# Mutating a minibinder against a TetR family regulator

The target was a TetR family transcriptional regulator from Rhodobacterales, possibly a single domain of it: MARLEKTDWLDFALSELAEKGHDALKAQTLAAGLGVTRGSFYWHFEDLEAFKRDLIAHWTDRTTEELVRAVVREGDAQAQLVGLMARAFRSGASMERAVRAWATADDHVASLVAAVDWRRIRFAEQLLAALGVAEAEIGPRARMLYWASIGRLMMAHPEDQGLSEAEIVKLAALMQR

The starting design was a minibinder of 64 residues: SRFTFTDFIRALSRLAGRHRGDPERLRREMHELIRRLYERGDITEEEAREYLEQFRAFRRVWRS

Predicted structure:
Amino acid sequence: MARLEKTDWLDFALSELAEKGHDALKAQTLAAGLGVTRGSFYWHFEDLEAFKRDLIAHWTDRTTEELVRAVVREGDAQAQLVGLMARAFRSGASMERAVRAWATADDHVASLVAAVDWRRIRFAEQLLAALGVAEAEIGPRARMLYWASIGRLMMAHPEDQGLSEAEIVKLAALMQR
Amino acid sequence: SRFTFTDFIRALSRLAGRHRGDPERLRREMHELIRRLYERGDITEEEAREYLEQFRAFRRVWRS
Repeated sequence: MARLEKTDWLDFALSELAEKGHDALKAQTLAAGLGVTRGSFYWHFEDLEAFKRDLIAHWTDRTTEELVRAVVREGDAQAQLVGLMARAFRSGASMERAVRAWATADDHVASLVAAVDWRRIRFAEQLLAALGVAEAEIGPRARMLYWASIGRLMMAHPEDQGLSEAEIVKLAALMQR
Repeated sequence: SRFTFTDFIRALSRLAGRHRGDPERLRREMHELIRRLYERGDITEEEAREYLEQFRAFRRVWRS
């Protein structure tokens, strides 16, 4: 009865990617999980490659642009840095790990992830600049923050490696000196 | 503004697929896209510069 939209497919696919990895990204597998036919997939996506492109764009929106929009609404630059760090260092890991594993298997995905890395680092740089961090230190600090956030997600038990709210506040104060 | 980073990733992915094996064509079309977005007011000058940097990062990986 309910008609599936393109975003229903993409949301489900992100969930399957996070849970089962990129090998789950097949039209028949996804259709079975949604309780519909493989033909229904092709009503929304011309082919598997078009689907993968839309999925990476969807992932980008959910994990980068939604985060940026939420953070910029949190008050002054210091509150925004704390908010960014809270999201980066207290989040679950499974989707990011799955996308990065996919990137090792697919050069197109790897190239898009590189652009996303740059976007994320640039946002951290903008917050540090707004906080008055010396120009020469903005880049290295933003990269260290970002690398640490990705490194945490790649640990064997990333849920055990999160930072508490109190630790985040202290580290944010350190990053803006 | 009205053209988001998600839109940029979508456009970049589509054009890179279309121009597989032709990096100079991809570069020209991406620069033209960014220039036109700026001229139309869909992105700021700062956003245009950022998209160019992100495209440069993409190219470093894509060609390898």

The site spanned two helical stretches of the target, R53 to E65 and H108 to Q126. It combined nonpolar residues, including A57, L112, V116 and W118, with charged ones such as D61 and R122. Binder helix 1 reached both stretches, while helix 3 lay along the second. All structures and binding changes here came from computational prediction, and none was measured.

## Trial 1: F5A/Q54E

In the starting design, F5 on helix 1 rested against target T60, E65, V116 and R119, and Q54 on helix 3 touched target W118. With F5A/Q54E, computed binding went down sharply. The variant could not be placed reliably, so its contacts were unknown. Alanine may have left a gap where the ring had been, although the new charge at 54 could also have contributed.

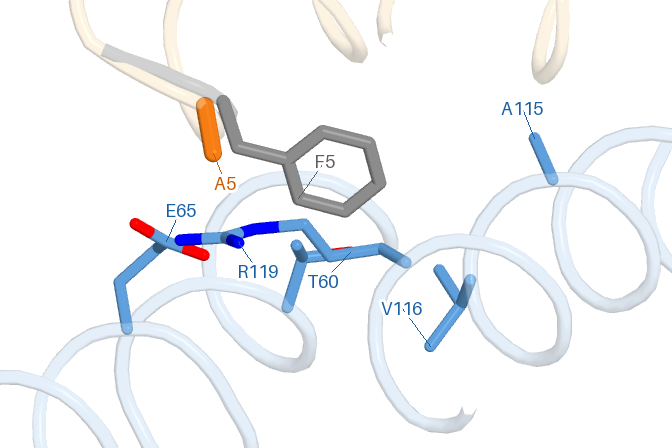
F5A overlaid on the earlier pose near target T60, E65, V116 and R119, with the old side chain gray, the new one orange and target residues blue. Throughout, dashed lines are the polar contacts of just the one model drawn; the text counts only contacts that most of the models share.

## Trial 2: F5M/F58W

F5M put a flexible chain in place of the ring beside target V116, and F58W enlarged a helix 3 ring that touched target S111 and L112. The pair was predicted to bind far more weakly than the start. No dependable pose emerged. Both replacements were hydrophobic, which suggested that shape mattered at one or both positions.

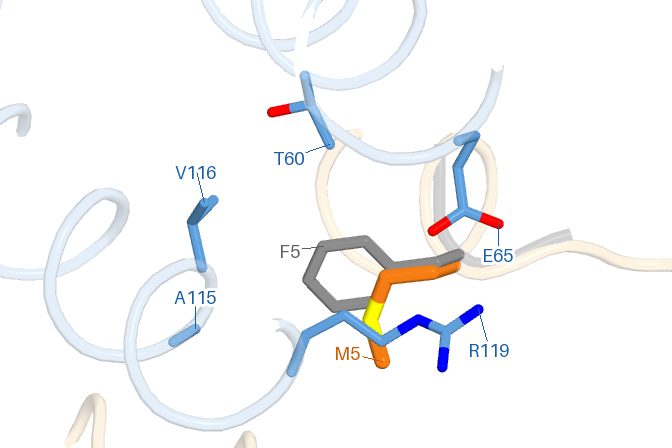
F5M overlaid on the earlier pose among target T60, E65, V116 and R119.

## Trial 3: F58K/V61Y

Lysine replaced binder F58, the neighbor of target S111 and L112, and tyrosine replaced V61, which met target A110 and S111. These mutations were expected to reduce affinity greatly. The resulting arrangement was uncertain, but a charge beside a leucine or a bulky ring in valine's space could each have been costly.

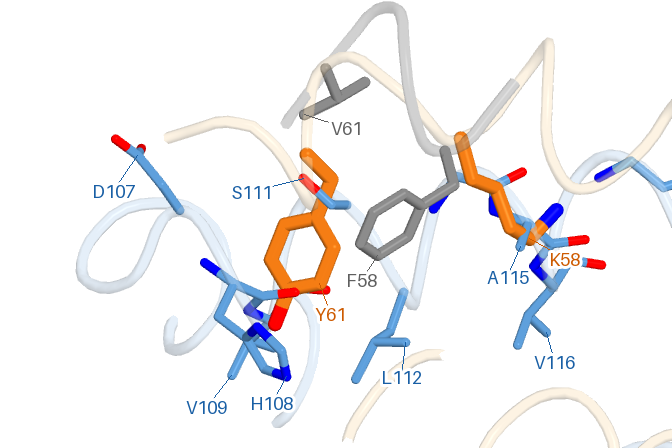
V61Y and F58K overlaid on the earlier pose near target H108, S111, L112 and A114.

## Trial 4: F5L/Q54Y

This trial removed the aromatic ring facing target T60 and V116 and added one at binder position 54, next to target W118. Computed binding went down relative to the start. The new contacts could not be trusted. Leucine kept the nonpolar character of F5 but lacked its flat face, a possible cost that could not be separated from the effect of Y54.

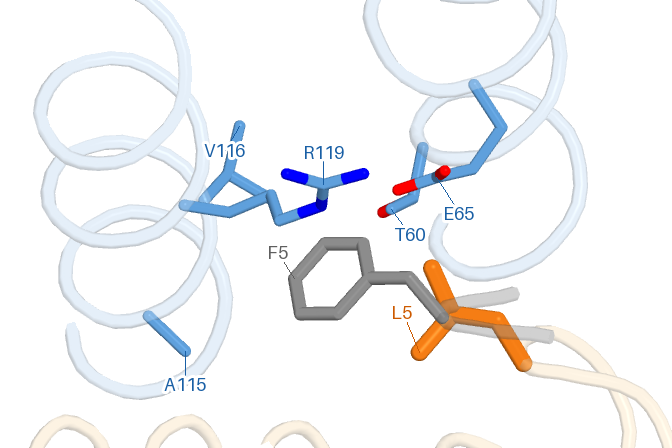
F5L with target T60, E65, A115, V116 and R119.

## Trial 5: F5Y/E53I

F5Y added a hydroxyl to the ring near target E65 and V116, while E53I replaced an acidic residue lying against target W118. The variant was predicted to bind more weakly. Its position on the target was unresolved. The hydroxyl may have fitted poorly, or the branched isoleucine may have suited helix 3 less well than glutamate.

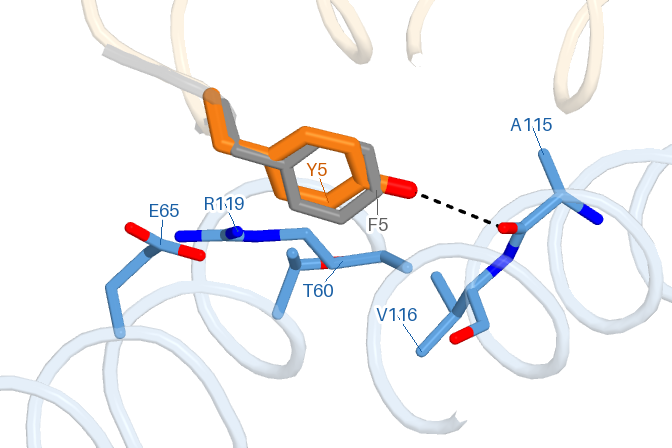
F5Y beside target T60, E65, V116 and R119.

## Trial 6: F5S/F58Y

Binder F5, which bridged the target's two stretches, became a small polar serine, and F58, against target S111 and L112, gained a hydroxyl. Together they were expected to reduce affinity, leaving the start as the best design so far. No reliable complex was obtained. Added polarity at two largely nonpolar contacts was a plausible cause.

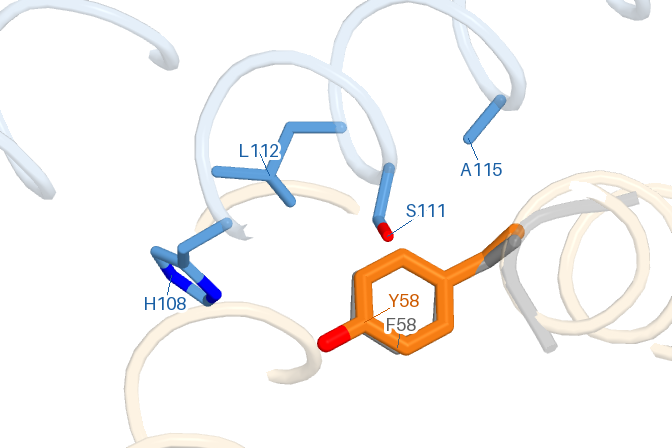
F58Y with target H108, S111, L112 and A115.

## Trial 7: E50D/W62E

E50D shortened a residue that formed a salt bridge with target R122 and a hydrogen bond with Q126. W62E replaced one that leaned on target S111 and shared a backbone hydrogen bond with it. Computed binding was essentially unchanged, and the starting design was kept.

D50 preserved the salt bridge, lost Q126 and touched target W118. E62 retained only the backbone bond, and binder F58 reached target H108. Either the tryptophan ring was dispensable or the gains and losses offset each other.

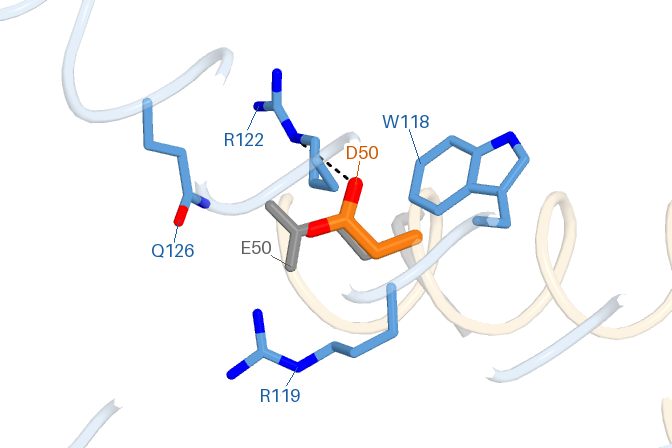
E50D with target W118, R119, R122 and Q126.

## Trial 8: I9T/R10I

On helix 1, I9 touched target A57 and L112, and R10 also met A57. Changing them to threonine and isoleucine sent computed binding steeply down. The variant had no trustworthy placement. A smaller, more polar residue at 9 may have weakened the hydrophobic contact, while losing arginine removed a positive charge near an acidic part of the target.

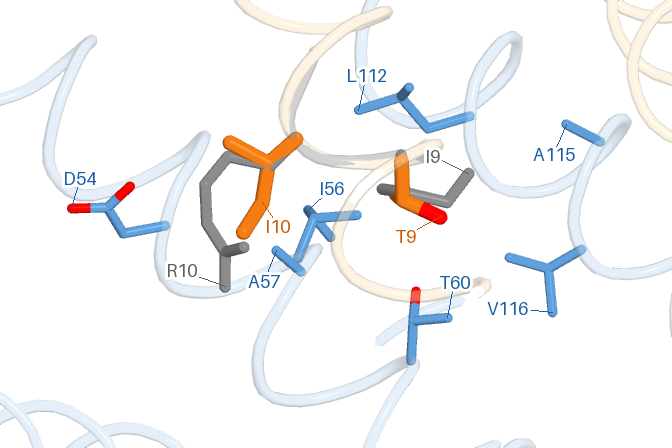
I9T and R10I overlaid on the earlier pose near target D54, A57, L112 and V116.

## Trial 9: Q54S/W62E

Q54S shortened the binder side chain against target W118, and W62E again removed the ring beside target S111. This variant was predicted to bind far more tightly and became the best design so far.

S54 formed a hydrogen bond to the backbone of target A115, and E62 kept the backbone bond with S111. Binder I9 shifted from target L112 to V116, E50 gained a salt bridge with target R119, and F58 met target H108. The small serine may have let the helices settle more closely. The neutral result with W62E in trial 7 pointed toward Q54S, but neither mutation was tested alone.

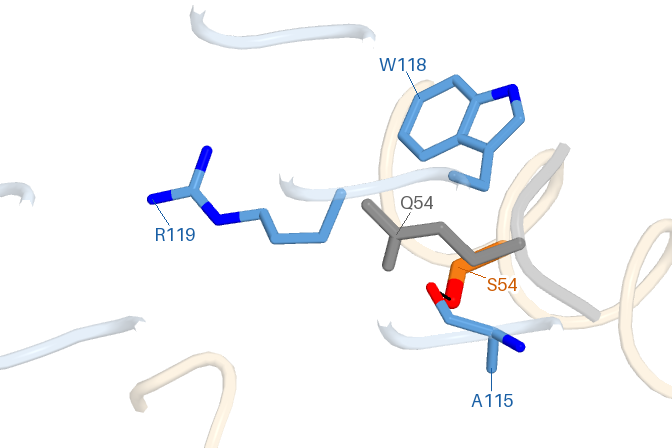
Q54S with target A115, W118 and R119.

## Trial 10: S13N/A16N

With Q54S/W62E carried forward, two helix 1 residues became asparagine. S13 had touched target R53 and L112 and hydrogen-bonded to H108, while A16 only grazed H108. The pair was expected to reduce affinity substantially.

N13 kept those contacts and added a hydrogen bond to the R53 backbone. N16 bonded to H108, and binder E62 gained a bond to target S111. However, binder I9 lost target V116, and binder L12 lost target L112. The extra polar bonds apparently did not repay the lost hydrophobic packing.

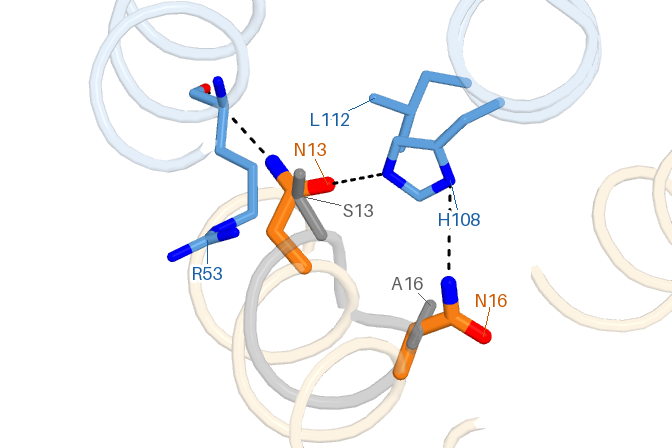
S13N and A16N with target R53, H108 and L112.

## Trial 11: T6K/F58W

Lysine replaced binder T6, which touched target A57 and hydrogen-bonded to D61. Tryptophan replaced F58, then against target H108, S111 and L112. Computed binding went far down from the best design so far. The pose was too uncertain to show whether lysine paired with D61. F58W had now appeared in two large losses, consistent with crowding, though always alongside another mutation.

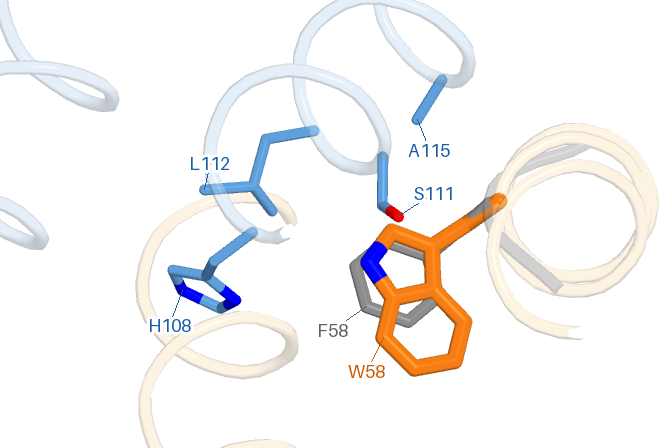
F58W beside target H108, S111, L112 and A115.

## Trial 12: T6S/R14Y

T6S removed a methyl group near target A57 and D61, and R14Y replaced an arginine that formed a salt bridge with target D54. The combination was expected to enhance affinity, and it joined Q54S/W62E in the best design so far.

S6 lay against target T60 and D61 without the earlier hydrogen bond. Y14 rested on target R53, which binder R10 now touched too. Packing around that long arginine side chain may have outweighed the lost polar bonds, though the share of each mutation was unknown.

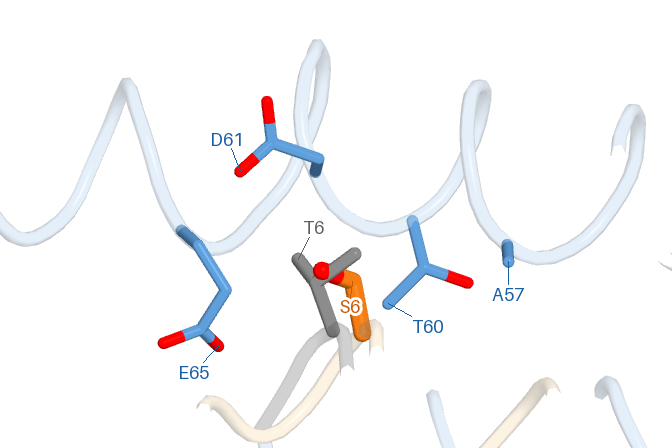
T6S with target A57, T60, D61 and E65.

## Trial 13: F5I/F58V

Both binder rings became branched aliphatic residues: F5, against target T60, E65, V116 and R119, and F58, against target S111 and L112. The result was predicted to bind much more weakly. Its interface could not be modelled with confidence. As in trial 2, hydrophobicity alone seemed insufficient, and these β-branched residues may also have strained the helices.

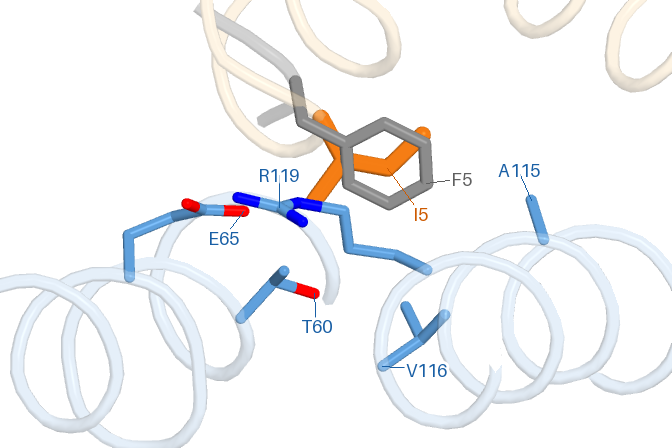
F5I among target T60, E65, V116 and R119.

## Trial 14: Y14R/E62F

Y14R restored arginine where tyrosine had met target R53, and E62F put a ring on the residue that shared a backbone bond with target S111. Computed binding went down, so neither was kept.

F62 held that bond and contacted target H108 and S111. R14 only brushed R53 and did not recover its bridge to target D54, while binder R10 lost R53. The loosening around R53 offered a likely explanation, although a cost from F62 could not be excluded.

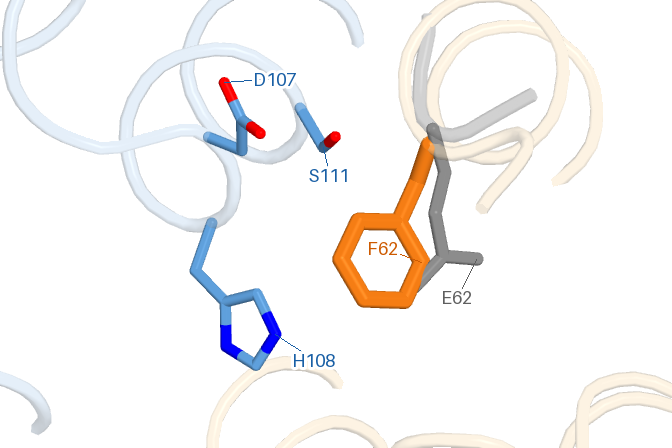
E62F with target D107, H108 and S111.

## Trial 15: E53Y/F58Q

Binder E53, beside target W118, became tyrosine, and F58, beside target S111 and L112, became glutamine. These mutations were expected to reduce affinity by a wide margin.

Y53 still touched W118, while Q58 met target S111, A114 and A115 but left L112. Binder E50 and S54 lost W118, and V61 lost target A110. A new contact from I9 to target T60 and a hydrogen bond from E62 to S111 evidently did not compensate. Helix 3 appeared less well seated, perhaps because a polar amide covered the leucine poorly.

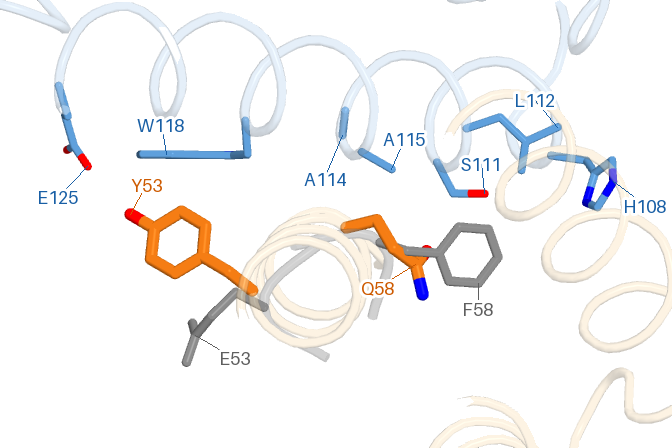
F58Q and E53Y with target S111, L112, A114, A115 and W118.

## The final design

The best design overall came from trial 12 and carried T6S/R14Y/Q54S/W62E. It was predicted to bind far more tightly than the start, with a confidently modelled interface.

Final sequence: SRFTFSDFIRALSYLAGRHRGDPERLRREMHELIRRLYERGDITEEEAREYLESFRAFRRVERS

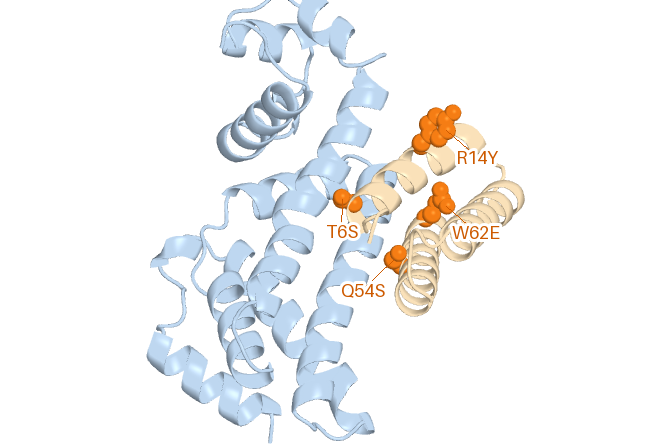
The whole final complex, with the target pale blue, the binder pale orange and the side chains of T6S/R14Y/Q54S/W62E as orange spheres.

## What this target wants from a binder

The predictions favored a nonpolar center: binder F5 against target T60, E65, V116 and R119, I9 against I56 and V116, L12 and F58 against L112, and a compact V61 against A110, S111 and A114. Every variant that replaced F5 or F58 lost computed binding, so phenylalanine was the best-supported choice at both, although each such variant carried two mutations.

Around that center, they favored small serines at binder positions 6, 13 and 54, the last fitting beside target A115 and W118, and a tyrosine at 14 against target R53. Binder E53 and A57 also flanked W118. Complementary polar pairs lined the edges: binder R10 with target D54, binder E50 with target R122, and binder E46 and E50 with target Q126. Position 62 held target S111 through a backbone bond and did not appear to need a ring.

The predictions argued against combinations that put polar or charged residues at binder positions 5, 9 or 58, or added bulk at 13 and 16 or at 61. They also cautioned against gaining hydrogen bonds at the expense of packing against target L112 and V116.